User: The target is PTS lactose/cellobiose transporter subunit IIA from Lactobacillales.

Target sequence: MMKSNTQSNENLDAAMNLIVNGGNARSSAMAAIKAARMGDFETAAAKLAEADTYIKEAHTKETALLTAEASGEPVNITLLMIHGQDHLMNAITIRDLADEFITLYQRQAKQ

Starting nanobody, numbered sequentially along the chain: QVQLQESGGGLVQPGGSLRLSCAASGTDLRFSSLGWYRQAPGKERELVASIGIFGTTTYAESVEGRFTISRDNVKNTLYLQMNSLKPEDTAMYYCRDKSDASWGQGTQVTVSS

Computed backbone of the complex, before any changes:
């Protein structure tokens, strides 16, 4: 049997975890930029830390599947998992840009 | 939560080198945005170097070209290679997972004749 109900449930759970936490990470990163633009650097730092927490949470169910694949166990890839990965990759990129925006606004405030 | 332990500080002459280490437990550094920070007496903490999840590094202007941040995913350890050290680099150095609000005890670097 190449596929079981357990792996199908794990794949769906991993995909939804990627989508939800990736989306939350992106929202927090954008909120960090907005806070920094308003000069509220304490909130900006807190929102960026939230984004980092969501990014870490997004990996939790995927890491188990990656470990299984690395040990030779087949993993079924779905379009929903690919979509979940897109959310996560975008969130990481936006998070990195948000960090740069916070730095920029901090330097401007010191002028 | 995340437990990061800094080491490798010490007393060094100007122009010398040190390599700081940051051993992690309770987190996988592959999935973390990480930084080295420093605090000199009477000054605010400042970011010295950072490394993102995709491996992009950034450096404070005062250390660029002299310091190198790196991550060893096998040892789950973050490093800061500090070359061409100056008295102005004297500070307590901290590593940090940027999702974590807390600070460790740090490791002291003193650059002096």
């Amino acid at each position: 049997m190449m596929k079981s109900n357990t792996q199908s449930n794990e794949n769906l759970d991993a995909a939804m975890n990627l989508i939800v936490n990736g989306g939350n990470a992106r929202s927090s990163a954008m909120a960090a930029i907005k806070a920094a633009r308003m000069g509220d650097f304490e909130t900006a730092a807190a929102k960026l830390a939230e984004a980092d927490t969501y990014i870490k949470e997004a990996h939790t169910k995927e890491t188990a599947l990656l470990t299984a694949e690395a040990s030779g166990e087949p993993v079924n890839i779905t379009l929903l998992m690919i979509h979940g990965q897109d959310h996560l990759m975008n969130a990481i990129t936006i998070r990195d840009l948000a960090d740069e925006f916070i730095t920029l606004y901090q330097r401007q405030a010191k002028q | 939560q995340v437990q990061l332990q800094e080491s490798g500080g010490g007393l060094v002459q100007p122009g010398g080198s040190l390599r700081l280490s940051c051993a992690a437990s309770g987190t996988d550094l592959r999935f973390s945005s990480l930084g080295w920070y420093r605090q000199a007496p009477g000054k605010e903490r400042e970011l010295v170097a950072s490394i993102g999840i995709f491996g992009t590094t950034t450096y404070a202007e005062s250390v660029e070209g002299r310091f190198t941040i790196s991550r060893d995913n096998v040892k789950n350890t973050l490093y800061l290679q500090m070359n061409s050290l100056k008295p102005e680099d004297t500070a307590m150095y901290y590593c940090r997972d940027k999702s974590d609000a807390s600070w460790g005890q740090g490791t002291q670097v003193t650059v002096s004749s």

Reply: Every structure and effect here comes from comparing computed models of the complex, and none is measured.

User: Classify the effect of the binder change S33R on affinity: enhancing, neutral or detrimental?

Reply: Predicted to be strongly detrimental. S33, in CDR1, only grazes target D52 and R95, and with arginine there the model finds no reliable binding arrangement. A long, positive side chain may be too bulky for this spot and may repel R95. The starting design remains the current lead.

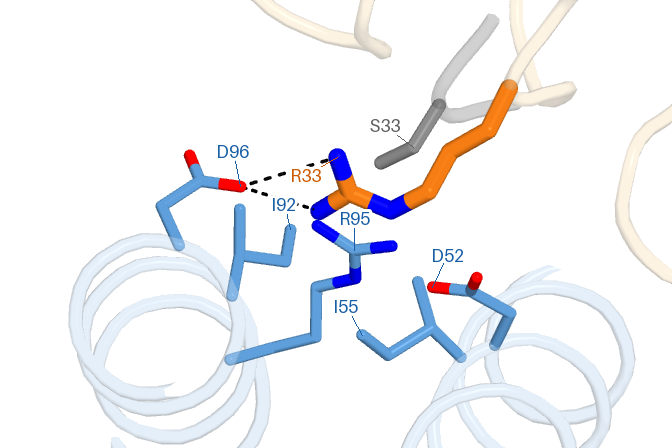
S33R near target D52, I55, I92, R95 and D96, with the old side chain gray, the new one orange and target residues blue. In every panel, a dashed line is a polar contact in that particular model; the text follows the consensus of the predictions, so the two can differ.

User: Could you say whether S99D is a favourable change for binding?

Reply: No, it is predicted to be very unfavourable. Binder S99, in CDR3, rests against target D52, and the mutant has no dependable pose. Placing one carboxylate beside another plausibly causes repulsion that the neutral serine avoids.

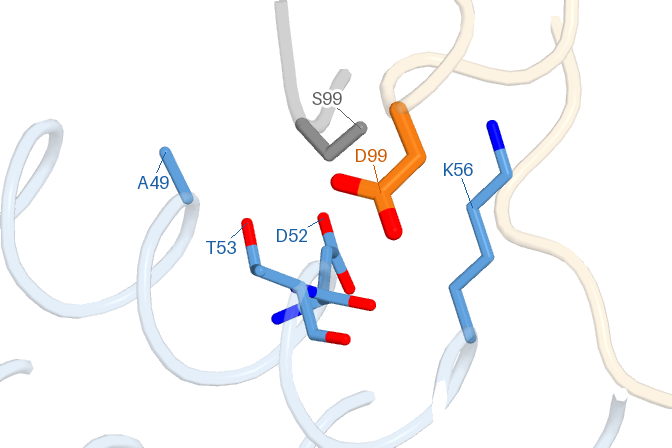
S99D with target A49, D52, T53 and K56.

User: Good or bad for binding: D97W?

Reply: Very bad, in the prediction. Binder D97, also in CDR3, forms a salt bridge with target K56, and the tryptophan mutant cannot be placed with confidence. Tryptophan removes the negative charge and adds a large ring, and either could be responsible.

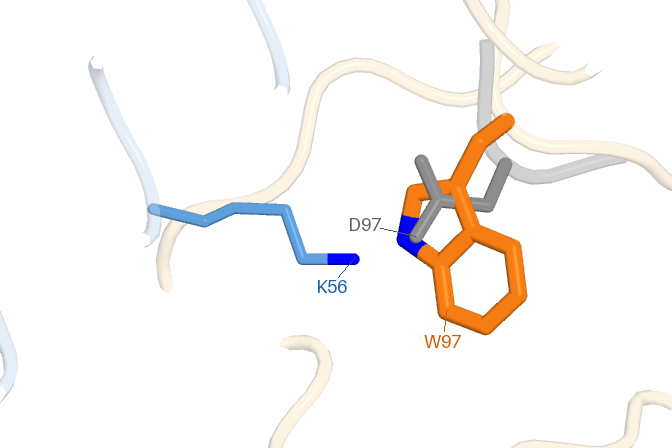
D97W laid onto the earlier design's pose, with target K56.

User: So if I introduce F54W, does binding go down?

Reply: Yes, predicted binding drops sharply. F54, in CDR2, lies against the hydrophobic target residues M89 and I92. Tryptophan is also aromatic, yet the model no longer settles on a pose, perhaps because the wider ring fits that surface less well.

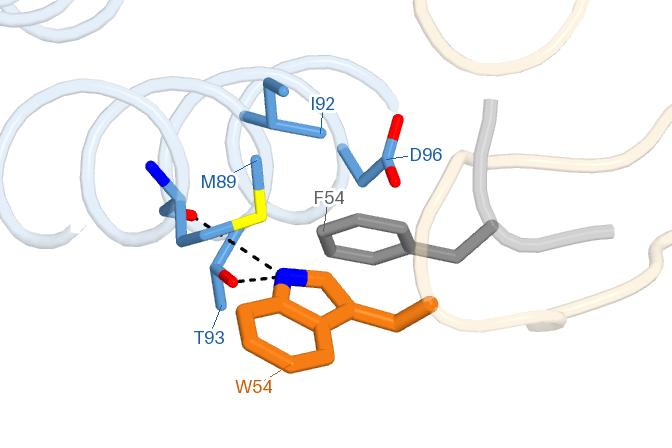
F54W with target M89, I92, T93 and D96.

User: How would you classify S33N together with S99R: enhancing, neutral or detrimental?

Reply: Severely detrimental, as modelled. Both binder serines sit by target D52, with S33 also brushing R95, and the double mutant yields no trustworthy complex. Arginine might in principle pair with that aspartate, but both replacements need more room than serine. Their separate effects cannot be told apart.

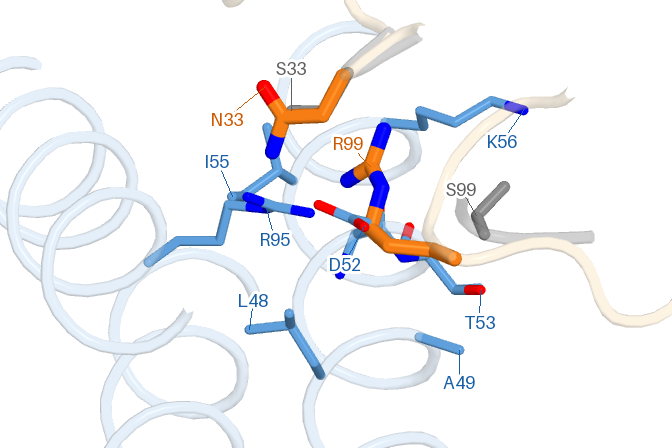
S33N and S99R laid onto the earlier design's pose, with target residues including D52, T53, K56 and R95.

User: Would F54Y be a favourable change?

Reply: No, the prediction is highly unfavourable. Tyrosine adds only a hydroxyl to the ring that meets target M89 and I92, but the binder's placement becomes uncertain. A polar tip may be awkward there, though the contacts do not explain so large a loss.

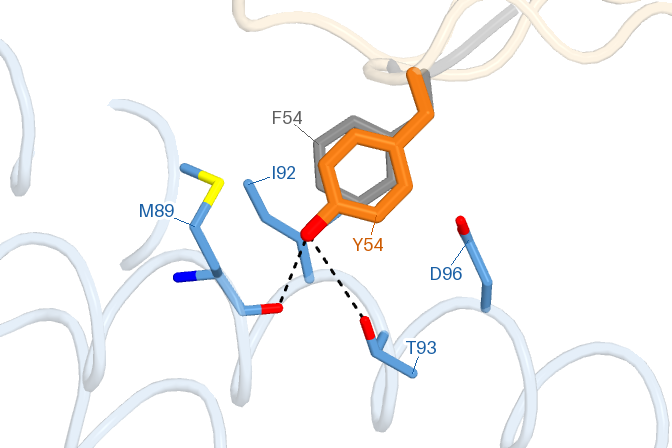
F54Y with target M89, I92, T93 and D96.

User: Is K98R good or bad for binding?

Reply: Good, with a clear predicted gain. Binder K98, in CDR3, makes a salt bridge with target D99 while lying near the similarly charged R95. Arginine keeps both relationships, so the contacts alone do not account for the improvement. Its flat guanidinium group may engage the carboxylate better, and it spreads its charge more widely than lysine does. This mutant becomes the current lead, and R98 carries forward.

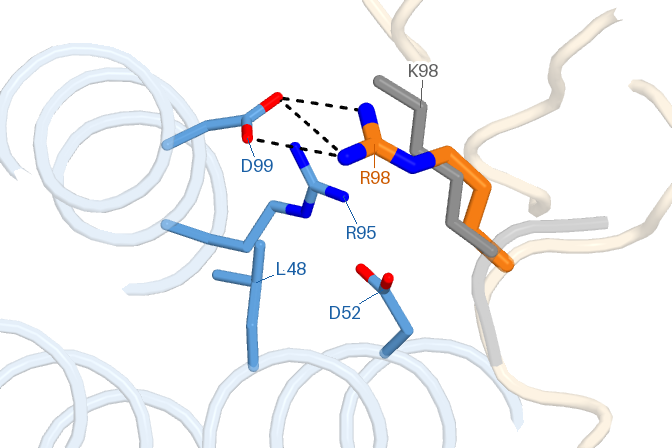
K98R with target L48, D52, R95 and D99.

User: So if I add F54M and S99R to that lead, does binding go down?

Reply: Yes, it is expected to fall steeply. In the current lead, binder F54 touches target M89 and I92, while binder S99 touches D52 and T53. The mutant has no convincing pose. Methionine gives up the flat ring and arginine could crowd the serine's position, but neither can be blamed individually.

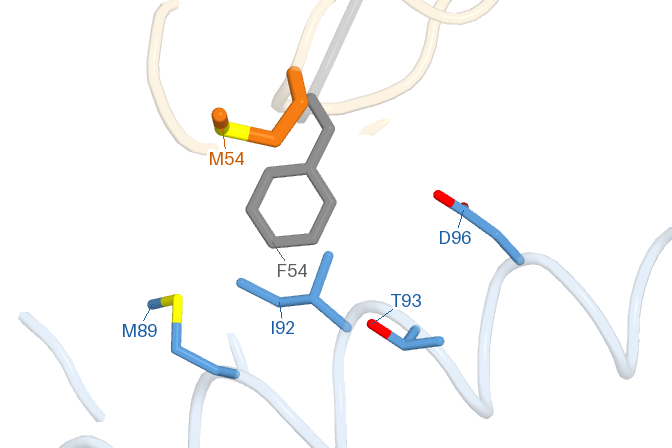
F54M laid onto the earlier design's pose, with target M89, I92, T93 and D96.

User: Classify F31W: enhancing, neutral or detrimental?

Reply: Markedly detrimental, by the prediction. Binder F31, in CDR1, leans on target H59. With tryptophan the model cannot dock the binder reliably, which suggests that a larger ring disturbs either this contact or the shape of the loop.

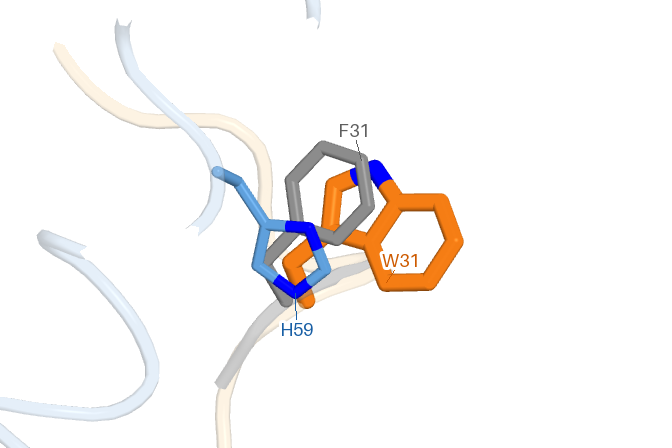
F31W laid onto the earlier design's pose, with target H59.

User: Could you say whether F54W is favourable now that R98 is present?

Reply: No, it is still predicted to be unfavourable, though less drastically. This time the complex holds together, and W54 lies against target M89 and I92 just as F54 does. R98 may help the binder tolerate the change, but the extra ring surface finds no new partner. The current lead keeps F54.

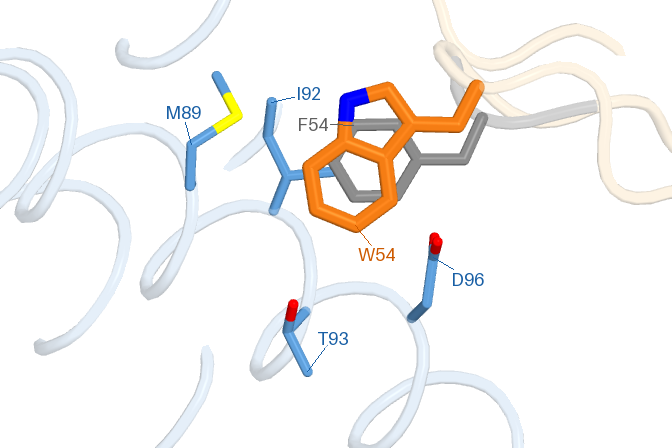
F54W with target M89, I92, T93 and D96.

User: Good or bad for binding: F54S?

Reply: Bad, by a wide predicted margin. The contacts with target M89 and I92 give way to a hydrogen bond from S54 to target D96, and binder I53 picks up target I55. These new contacts apparently do not make up for losing the aromatic ring's hydrophobic packing.

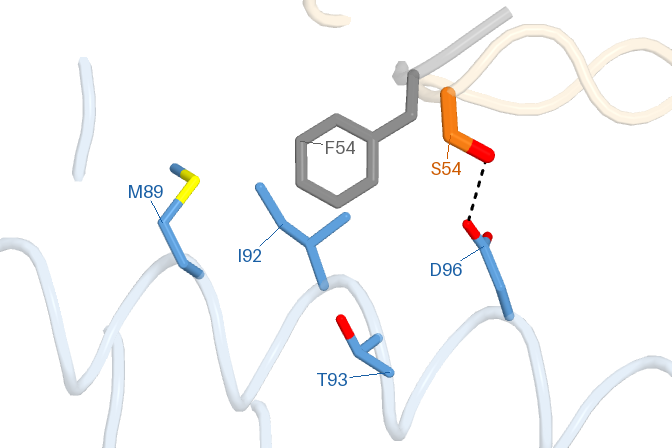
F54S with target M89, I92, T93 and D96.

User: If I introduce F31Y and S99L, does binding go down?

Reply: Yes, computed binding drops heavily. The changes affect binder F31, against target H59, and binder S99, against target D52 and T53, and no reliable pose remains. Leucine puts a larger, nonpolar group on a polar surface, while tyrosine lengthens the ring. Either or both could be the cause.

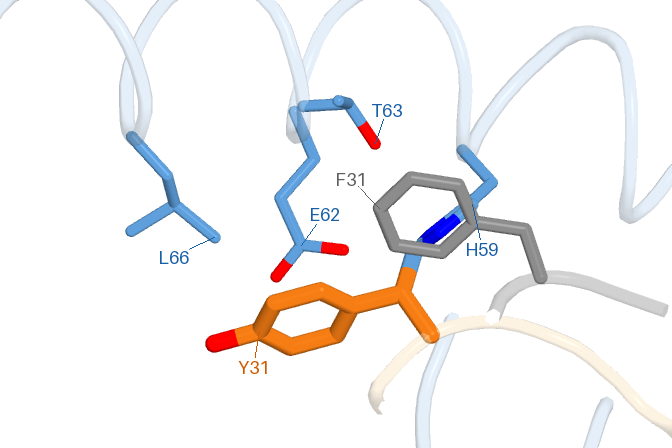
F31Y with target H59, E62, T63 and L66.

User: Classify I53Y together with F54T: enhancing, neutral or detrimental?

Reply: Enhancing, with a distinct predicted gain. Beforehand, these CDR2 residues make only hydrophobic contacts, I53 with target I92 and F54 with M89 and I92. Now Y53 packs against target D52, I55, I92 and R95, hydrogen-bonds to D52, and makes a backbone hydrogen bond with D96. T54 also hydrogen-bonds to target D96, with one link involving backbone.

More of CDR2 joins in: binder S50 hydrogen-bonds to target D99, binder T56 meets target E100, and binder Y59 forms a backbone hydrogen bond with target R107. Tyrosine seems suited to this mixed patch of helical surface, offering a ring for the nonpolar parts and a hydroxyl for the aspartate, while a small neighbour may let the loop sit closer. The gain belongs to the pair, and both join R98 in the current lead.

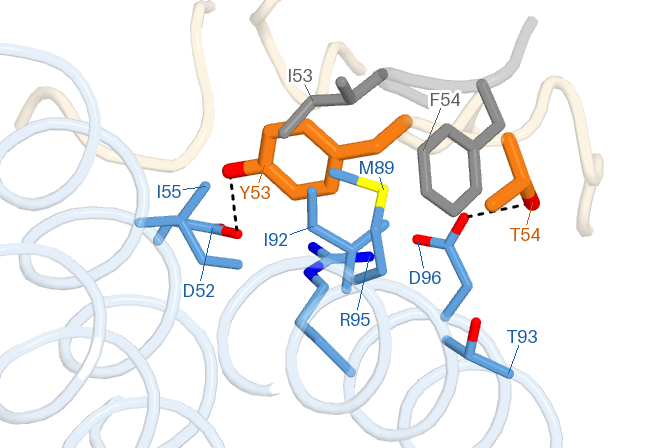
I53Y and F54T with target D52, I55, M89, I92, T93, R95 and D96.

User: Would Y53I, keeping T54, be a favourable change?

Reply: No, it is modelled as deeply unfavourable. Of the tyrosine's partners, isoleucine retains only target I55. The binder also loses the hydrogen bond from S50 to target D99, the backbone bond from T54 to D96, and the contact of T56 with E100. Binder S99 gains a contact with target T53, evidently too little to compensate. This isolates Y53 as important alongside T54, probably because it positions the loop, though it does not show that tyrosine would suffice with F54. Y53 stays.

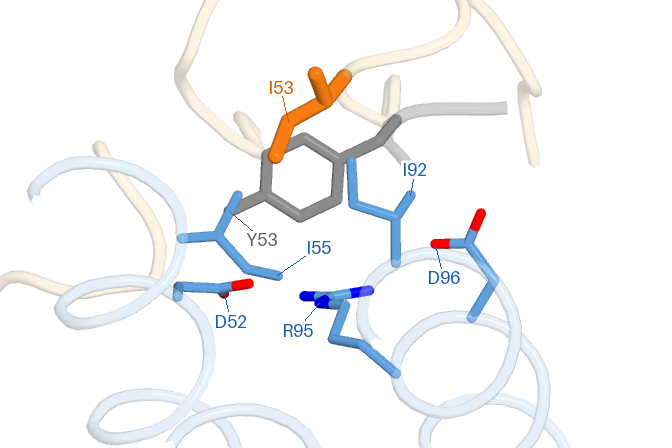
Y53I with target D52, I55, I92, R95 and D96.

User: Good or bad for binding: G52N with T58N?

Reply: Very bad, according to the model. In CDR2, binder G52 just skims target R95 and D96, and T58 rests on target D99. Afterwards N52 presses against D96, while N58 has no consistent partner. Binder F31 gains target I55 and I92, and Y53 gains packing with D96, but the links from binder S50, T56 and Y59 to target D99, E100 and R107 disappear. The binder appears to shift, possibly because there is little room for a side chain at its position 52, although T58N could contribute too.

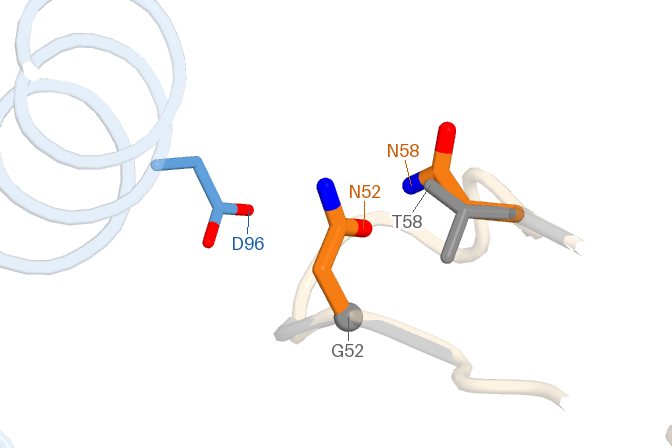
G52N and T58N with target D96, the old binder laid onto the new pose.

User: So if I introduce S33A, does binding go down?

Reply: No, predicted binding clearly goes up. In the current lead, binder S33 hydrogen-bonds to target R95, whereas alanine makes only glancing contact with D52 and R95. Losing a hydrogen bond does not itself explain a gain. One possibility is that the hydroxyl costs more to strip of water than its bond repays, so a small nonpolar group fits better. A preference for small residues would also agree with the result for S33R. A33 is carried into the current lead.

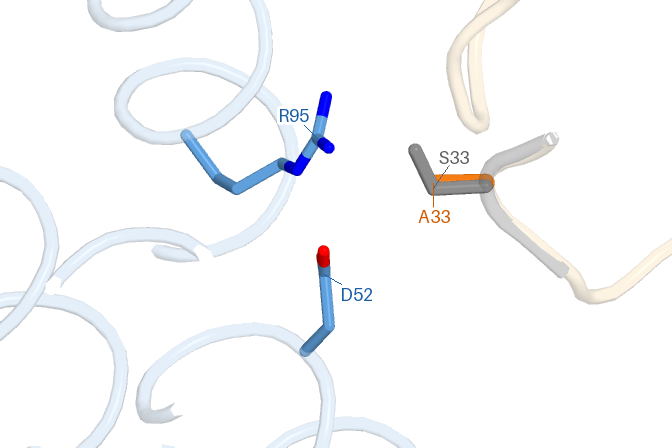
S33A with target D52 and R95.

User: Classify G52D together with T58Q: enhancing, neutral or detrimental?

Reply: Predicted to be highly detrimental. The light contact of binder G52 with target R95 and D96, and the packing of T58 on target D99, give way to a complex the model cannot resolve confidently. The new aspartate would bring bulk and negative charge close to target D96, and glutamine may fit less neatly than threonine. The two effects are not separated, and the current lead stands.

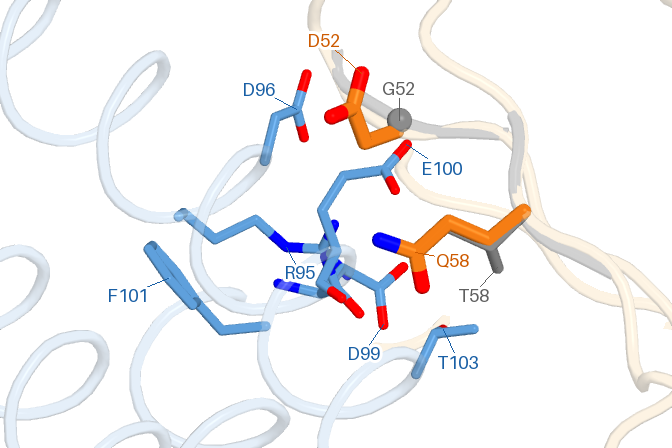
G52D and T58Q laid onto the earlier design's pose, with target residues including R95, D96, D99 and E100.

User: Which design is best overall, and what does this target want from a binder?

Reply: The best combines S33A, I53Y, F54T and K98R. It has a confidently modelled interface and is predicted to bind far better than the starting nanobody.

Final sequence: QVQLQESGGGLVQPGGSLRLSCAASGTDLRFSALGWYRQAPGKERELVASIGYTGTTTYAESVEGRFTISRDNVKNTLYLQMNSLKPEDTAMYYCRDRSDASWGQGTQVTVSS

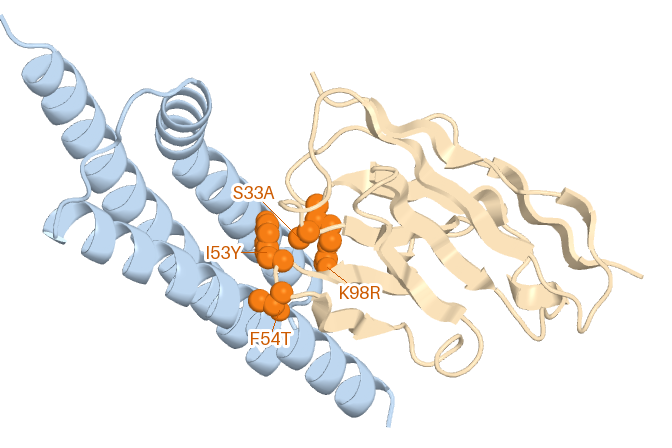
The whole final complex, with the target pale blue, the binder pale orange and side chains that differ from the start shown as orange spheres.

The predictions favour a binder that covers the target's helices with one well-placed aromatic ring amid polar contacts. Tyrosine at binder position 53 spans target D52, I55, I92 and R95, paired with a small threonine at 54 that hydrogen-bonds to D96. Binder S50 and T58 meet target D99, and T56 meets E100. Target R107 is held by binder Y59 and by the framework glutamates E61 and E64, the latter through a salt bridge.

In CDR3, the predictions favour complementary charges: aspartate at binder 97 for target K56, and arginine at 98 for target D99. They also favour small residues at several binder positions: alanine at 33, glycine at 52, and serine at 99, which touches target D52 and hydrogen-bonds to K56. The evidence for glycine comes only from double mutants.

They disfavour bulk at those small positions, an acid at binder 99 facing target D52, tryptophan at binder 31 or 97, and replacing F54 without Y53 beside it. An extra hydrogen bond is no guarantee of better predicted binding, since F54S gains one and fares much worse, while S33A gives one up and improves.